# Designing a minibinder against a DUF559 protein

The target is a DUF559 domain-containing protein from Actinomycetes, possibly just one domain of it: MESRLRMLIVLAGLPEPRVNFIVRDVDGEVLMRFDLSYPELKLLVEYDGRQHATDSAQWGRDIARREQLDDWGWRLMVVRSADIYARPDLTLERVLQLLRERGARHLPGKLRAEWQQHFPVRSAA

The starting design is a helical minibinder of 93 residues: MSRRLRRRVRRILRLPKEERIREMLKLFEEIAIKRYEEAKRKGDPNDPDELKLTMEMIGLQLSKQLPPEDRPEFERLVRRWIRRFFRRLRRRR

Structure prediction before any mutation:
Amino acid sequence: MESRLRMLIVLAGLPEPRVNFIVRDVDGEVLMRFDLSYPELKLLVEYDGRQHATDSAQWGRDIARREQLDDWGWRLMVVRSADIYARPDLTLERVLQLLRERGARHLPGKLRAEWQQHFPVRSAA
Amino acid sequence: MSRRLRRRVRRILRLPKEERIREMLKLFEEIAIKRYEEAKRKGDPNDPDELKLTMEMIGLQLSKQLPPEDRPEFERLVRRWIRRFFRRLRRRR
Repeated sequence: MESRLRMLIVLAGLPEPRVNFIVRDVDGEVLMRFDLSYPELKLLVEYDGRQHATDSAQWGRDIARREQLDDWGWRLMVVRSADIYARPDLTLERVLQLLRERGARHLPGKLRAEWQQHFPVRSAA
Repeated sequence: MSRRLRRRVRRILRLPKEERIREMLKLFEEIAIKRYEEAKRKGDPNDPDELKLTMEMIGLQLSKQLPPEDRPEFERLVRRWIRRFFRRLRRRR
């Protein structure tokens, strides 16, 4: 799934993200892994595969983690499978918006259409 | 946290307030430098930002061990140390 998001971004002509950005805890164990990121912009992208958010403790940890990242100036974008398969166009707009917000340079004036061959957007027709 | 690290944290928490913050900062520094040395050994110099976020998260993890009233001062000291560390690292390279 993460590889498809990277492909979507690249085929749209957006800057290539870093892959495999690892944050470690006090014991040196992996605390967080961001498959895609723009560390120079303090922008992190996490794929979240959870389909059932029934654990309230997990939910609380997720909110706290996001707040901690924000407190230190890091922006986190969470992406789910539907964002890639059902609405890749909206996901691209969101990535572009975040890149602009974080001060990315040399963004294209128009997204390249190449991604559409691999990520069809469902038509209302 | 490891058992050894938990024991050290517990010892720190028994100290008077100013000693407690100072000793927790020393612990932060030791762990942060260890992460730096591990990253350098792996030969990945392209990730100073990865190391920086790791250090920030380590600082927050240790801050949660402190009483709430100590956390703002401890976190301020951690932010200052991280800033100085990367400034010194650039000058030595």

The site on the target includes a strand from Phe21 to Arg24, the following loop from Asp25 to Gly28, and a helix bearing Leu69, Asp71 and Trp72, with Trp74 just beyond. The binder meets it mainly through its third helix.

All structures and binding outcomes here come from computer models of the complex, not from experiments. Each mutant is built on and compared with the template, the best design so far.

## Met1 to Lys

The binder's first residue, Met1, rests against target Val26. With Lys here, the modelled interaction gets weaker. Lys1 touches target Asp27 instead, without forming a salt bridge, so a hydrophobic contact seems to be traded for little. Met1 stays.

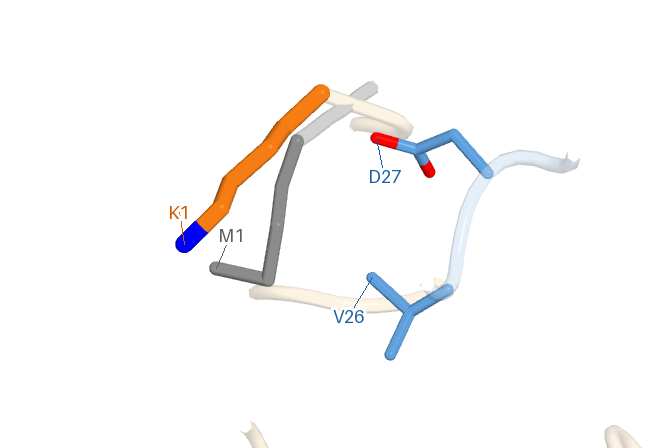
Met1 to Lys beside target Val26 and Asp27, with the old side chain gray, the new one orange and target residues blue. Only one of the repeated predictions is pictured each time, with dashes for its possible hydrogen bonds; the text counts only contacts that most of the models share.

## Met57 to Glu

Met57, in the binder's third helix, packs against target Val23, Leu31, Met32 and Leu69. Glu is predicted to destabilize the complex severely. No reliable binding pose emerges, probably because this hydrophobic patch cannot compensate a charge for the water it loses.

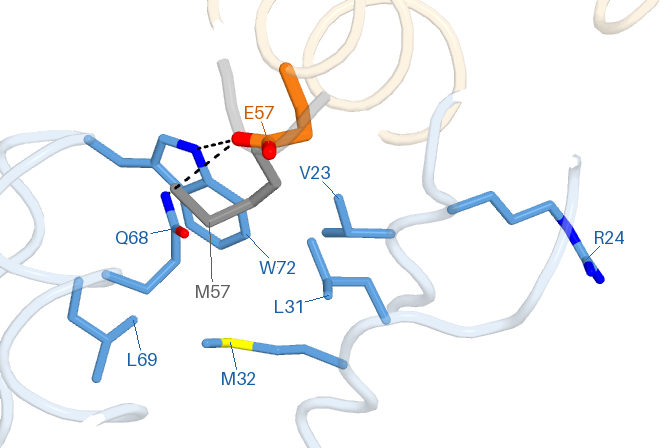
Met57 to Glu, with target Val23, Leu31, Met32 and Leu69 among the residues drawn.

## Lys52 to Glu

Lys52, on the same binder helix, has no lasting contact with the target. Reversing its charge is expected to help. Glu52 forms a salt bridge with target Lys42, likely replacing repulsion with attraction, and binder Gln61 gains a contact with target Asp25. This mutant becomes the template.

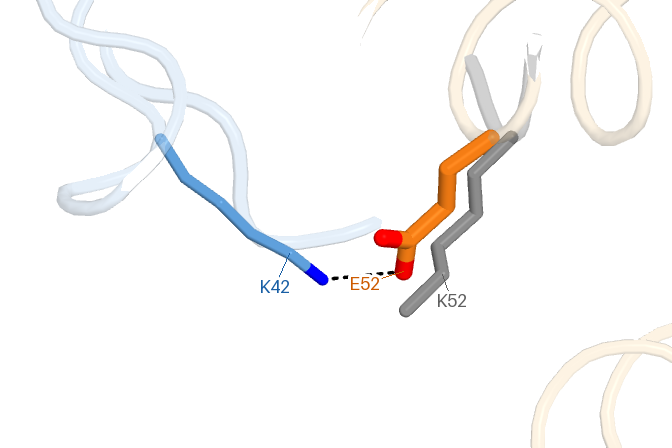
Lys52 to Glu near target Lys42.

## Glu50 to Pro

Binder Glu50 lies against target Phe21 and Ile22 and hydrogen-bonds to the Ile22 backbone. The modelled interaction weakens with Pro, which touches target Arg18 and Phe21 but cannot make that bond. Losing this hold on the strand is a plausible cause, and Glu50 is retained.

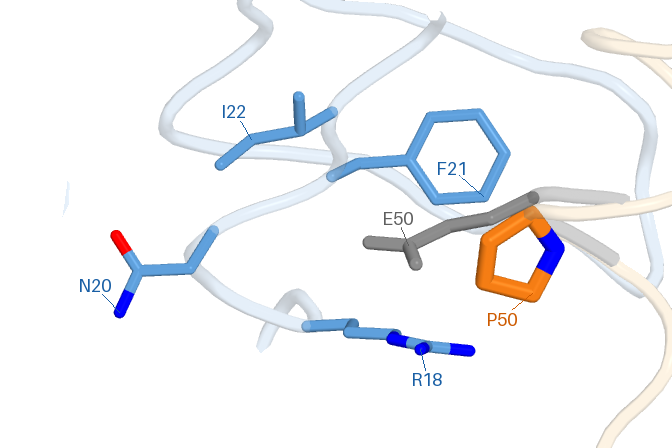
Glu50 to Pro alongside target Arg18, Asn20, Phe21 and Ile22.

## Gln61 to Asp

Gln61 of the binder contacts target Asp25 and Val26 and hydrogen-bonds to the Val26 backbone. Asp is predicted to destabilize the complex. It only grazes those residues, and binder Arg79 also loses a hydrogen bond to the backbone of target Asp71. Asp is probably too short, and its charge suits an acidic loop poorly.

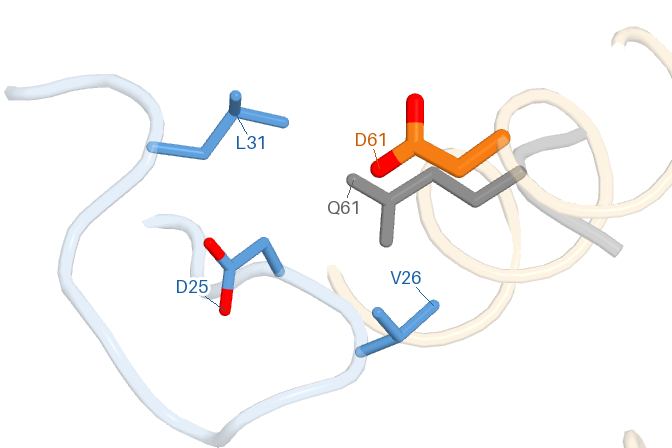
Gln61 to Asp with target Asp25, Val26 and Leu31.

## Glu56 to Met

Binder Glu56 leans on target Trp72 and hydrogen-bonds to Trp74. The change to Met is expected to hurt. Met touches both tryptophans but loses the bond, which suggests that a polar partner is worth more here than added hydrophobic contact.

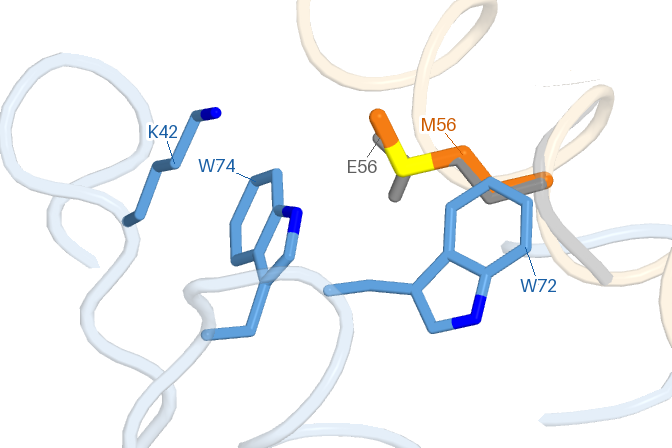
Glu56 to Met near target Lys42, Trp72 and Trp74.

## Val78 to Met

In the binder's fourth helix, Val78 packs against target Trp72. With Met, the modelled interaction gets much weaker. Met78 finds no stable target contact and the binder shifts. Some contacts form elsewhere, but the Glu52 salt bridge and the Glu50 hydrogen bond both go. The longer side chain may not fit the original arrangement.

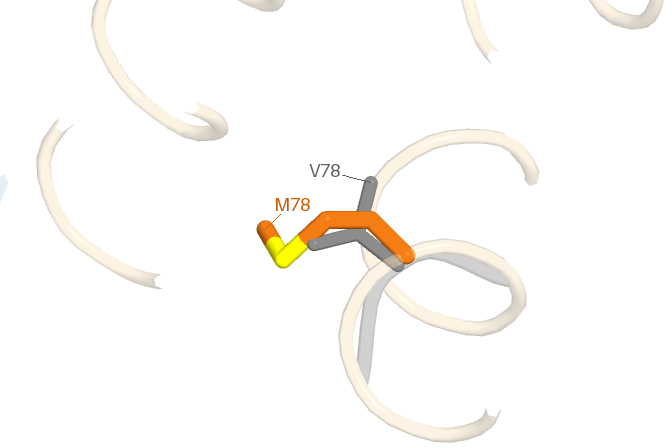
Val78 to Met, with the old binder laid onto the new pose and no target residue close enough to draw.

## Arg79 to Ala

Next along the binder, Arg79 hydrogen-bonds to the backbone of target Asp71 and lies against Trp72. Trimming it to Ala weakens the modelled interaction. Ala still touches Trp72, so the cost probably comes from losing the charged, hydrogen-bonding tip.

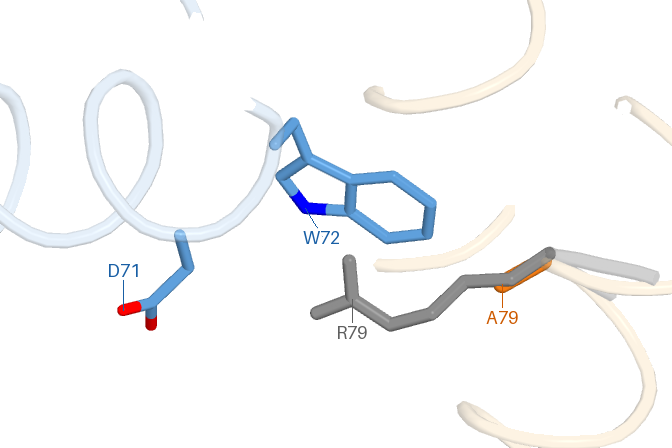
Arg79 to Ala beside target Asp71 and Trp72.

## Met57 to Leu

In the current template, binder Met57 contacts target Val23, Leu31 and Met32. Leu is expected to hurt badly. As with Glu, the model finds no dependable pose. Hydrophobicity alone is therefore not enough, and the patch may need the reach and flexibility of unbranched Met.

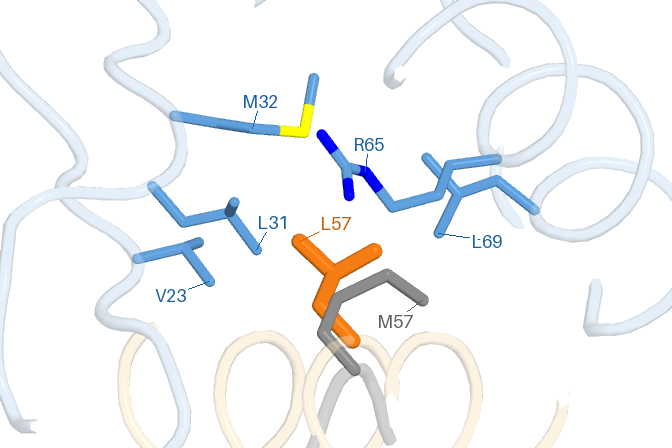
Met57 to Leu with target Val23, Leu31, Met32, Arg65 and Leu69.

## Arg79 to Glu

This mutation reverses the charge of binder Arg79, which contacts target Asp71 and Trp72. It is predicted to destabilize the complex strongly. Glu79 keeps no consistent target contact, and repulsion from Asp71 would explain a heavier penalty than that for Ala.

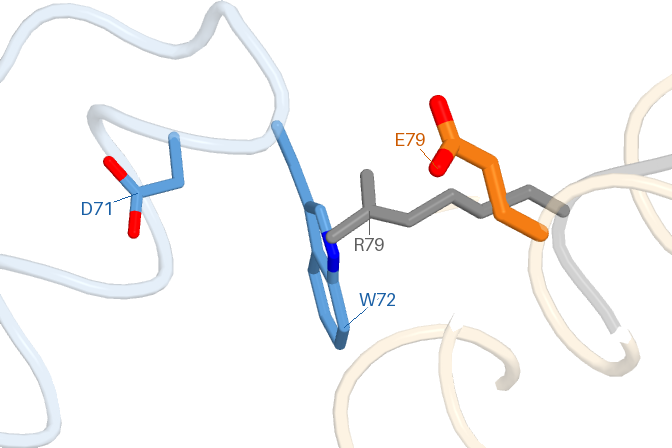
Arg79 to Glu near target Asp71 and Trp72.

## Leu62 to Tyr

Leu62, in the binder's third helix, touches target Val26. The modelled interaction is far weaker with Tyr. The ring still reaches Val26, but binder Gln61 stops packing there, and binder Met57 trades target Leu31 for Leu69. The extra bulk may displace its neighbors, although these shifts do not fully explain so large an effect.

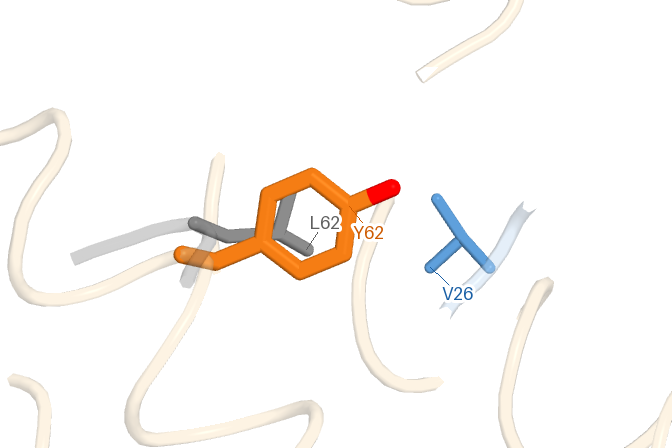
Leu62 to Tyr beside target Val26.

## Leu53 to Ile

Binder Leu53 sits among target Phe21, Val23, Leu69 and Trp74. Its isomer Ile is expected to hurt a great deal. Ile no longer reaches Leu69. The binder also loses the Glu52 salt bridge, the Arg79 hydrogen bond and the contact of Met57 with target Met32. Branching closer to the backbone probably fits this pocket poorly and unsettles the wider interface.

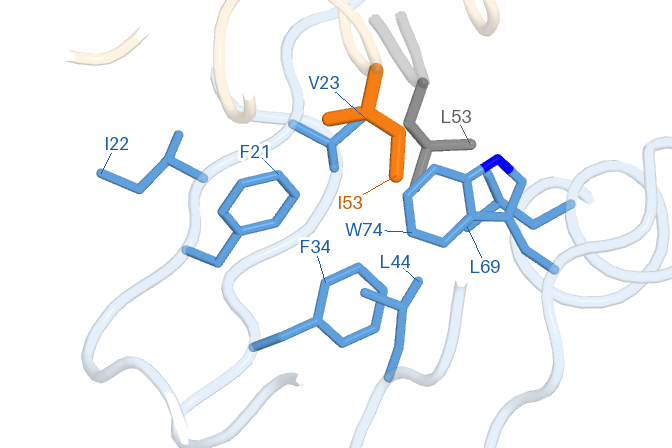
Leu53 to Ile among target residues including Phe21, Val23, Leu69 and Trp74.

## Arg79 to Lys

Here Lys replaces binder Arg79, with its bond to the target Asp71 backbone and its contact with Trp72. The modelled interaction is essentially unchanged. Lys keeps the Trp72 contact but not the bond, and binder Leu62 loses touch with target Val26. Positive charge thus appears to matter more than that bond. The template keeps Arg.

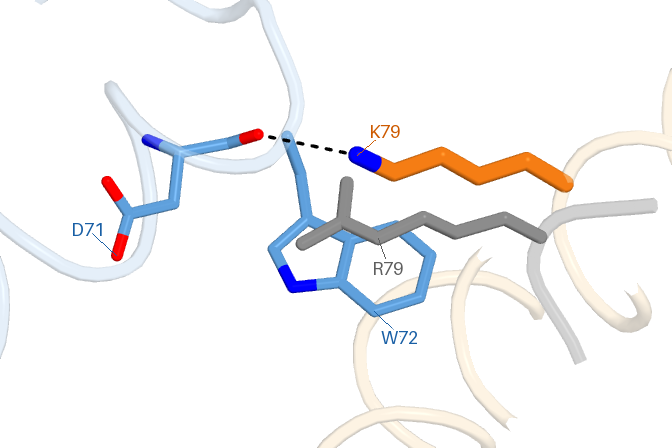
Arg79 to Lys with target Asp71 and Trp72.

## Arg79 to Tyr

An aromatic ring now takes the place of binder Arg79 beside target Asp71 and Trp72. This is predicted to destabilize the complex. Tyr shows the same contact changes as Lys, including the loss at binder Leu62, but is uncharged. The comparison again points to positive charge as the useful feature.

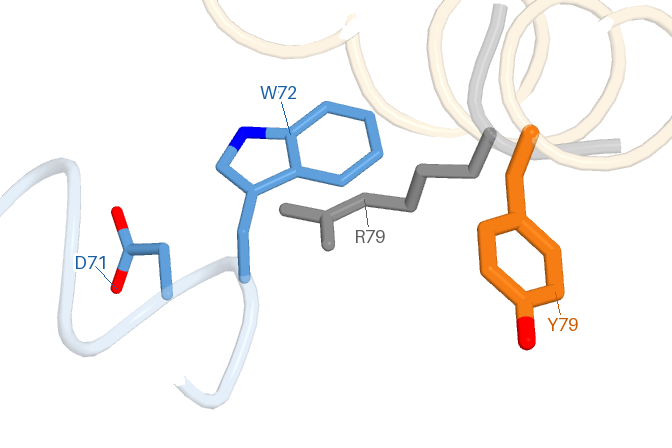
Arg79 to Tyr next to target Asp71 and Trp72.

## Asp49 to Gly

Asp49, early in the binder's third helix, presses against target Phe21 and Pro39. With Gly, the modelled interaction gets stronger. Gly only brushes those residues and target Trp74. Binder Met57 and Glu75 now reach target Trp72, and binder Arg35 bonds to the target Asp25 backbone, while binder Leu62 loses its contact with target Val26. Removing a charge from a nonpolar surface may let the helix settle more closely. The mutant becomes the template.

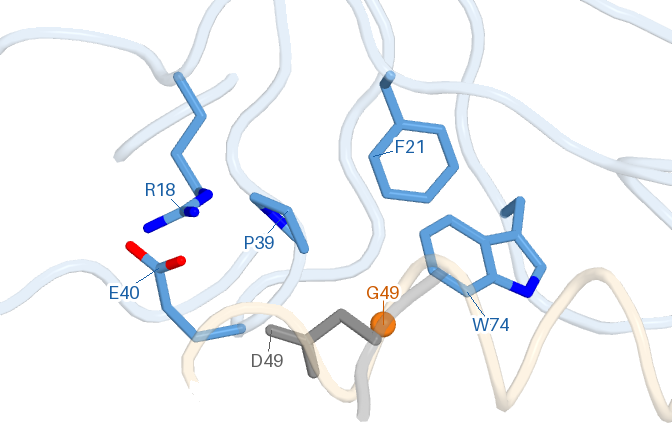
Asp49 to Gly with target Arg18, Phe21, Pro39, Glu40 and Trp74.

## Thr54 to Ser

Binder Thr54 packs against target Arg24 and hydrogen-bonds to its backbone. Ser is predicted to stabilize the complex. It keeps the bond and gives up the packing, so the hydroxyl seems to be the useful part, though the contacts do not explain the gain. Ser54 joins the template.

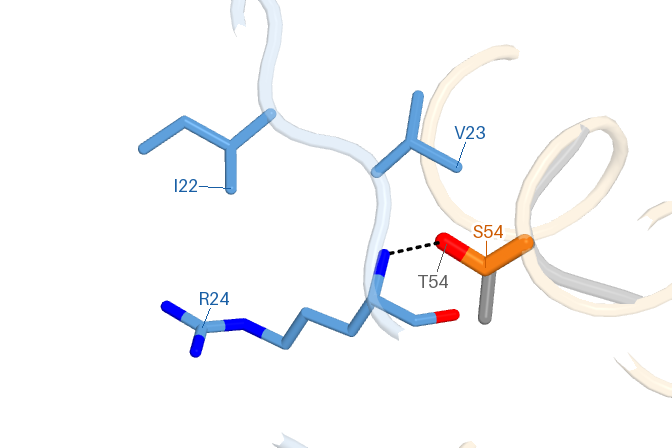
Thr54 to Ser beside target Ile22, Val23 and Arg24.

## The resulting design

The best design overall carries Lys52 to Glu, Asp49 to Gly and Thr54 to Ser. Its predicted interaction is much stronger than that of the starting design, and its interface is modelled with confidence.

Its sequence is: MSRRLRRRVRRILRLPKEERIREMLKLFEEIAIKRYEEAKRKGDPNDPGELELSMEMIGLQLSKQLPPEDRPEFERLVRRWIRRFFRRLRRRR

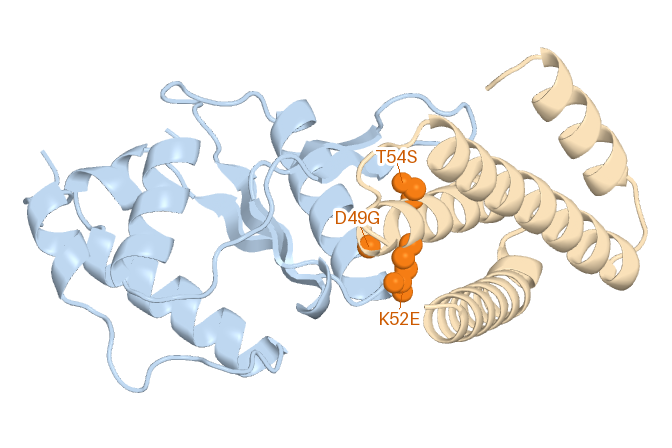
The whole final complex, with the target pale blue, the binder pale orange and the side chains that differ from the start as orange spheres.

## What this target wants from a binder

The predictions favor a hydrophobic center of precise shape. Binder Leu53 fills the pocket of target Phe21, Val23, Leu69 and Trp74, and binder Met57 covers target Val23, Leu31 and Met32. At the flanks, binder Leu62 suits target Val26 and binder Val78 suits target Trp72. Met is also preferred to Lys at the binder's first position.

Around this center, they favor polar side chains with the right reach. Binder Glu50, Ser54 and Gln61 bond to the target backbone at Ile22, Arg24 and Val26, and binder Glu56 bonds to target Trp74. Charges do best when complementary, with Glu at binder position 52 facing target Lys42, and Arg or Lys at binder position 79 near target Asp71. Gly is preferred to Asp at binder position 49.

The changes predicted to be worth avoiding are acidic residues at binder positions 57, 61 and 79, extra bulk at 62 and 78, and the loss of the hydrogen-bonding groups at 50 and 56. At binder positions 53 and 57, even the conservative hydrophobic swaps tried are expected to be very costly.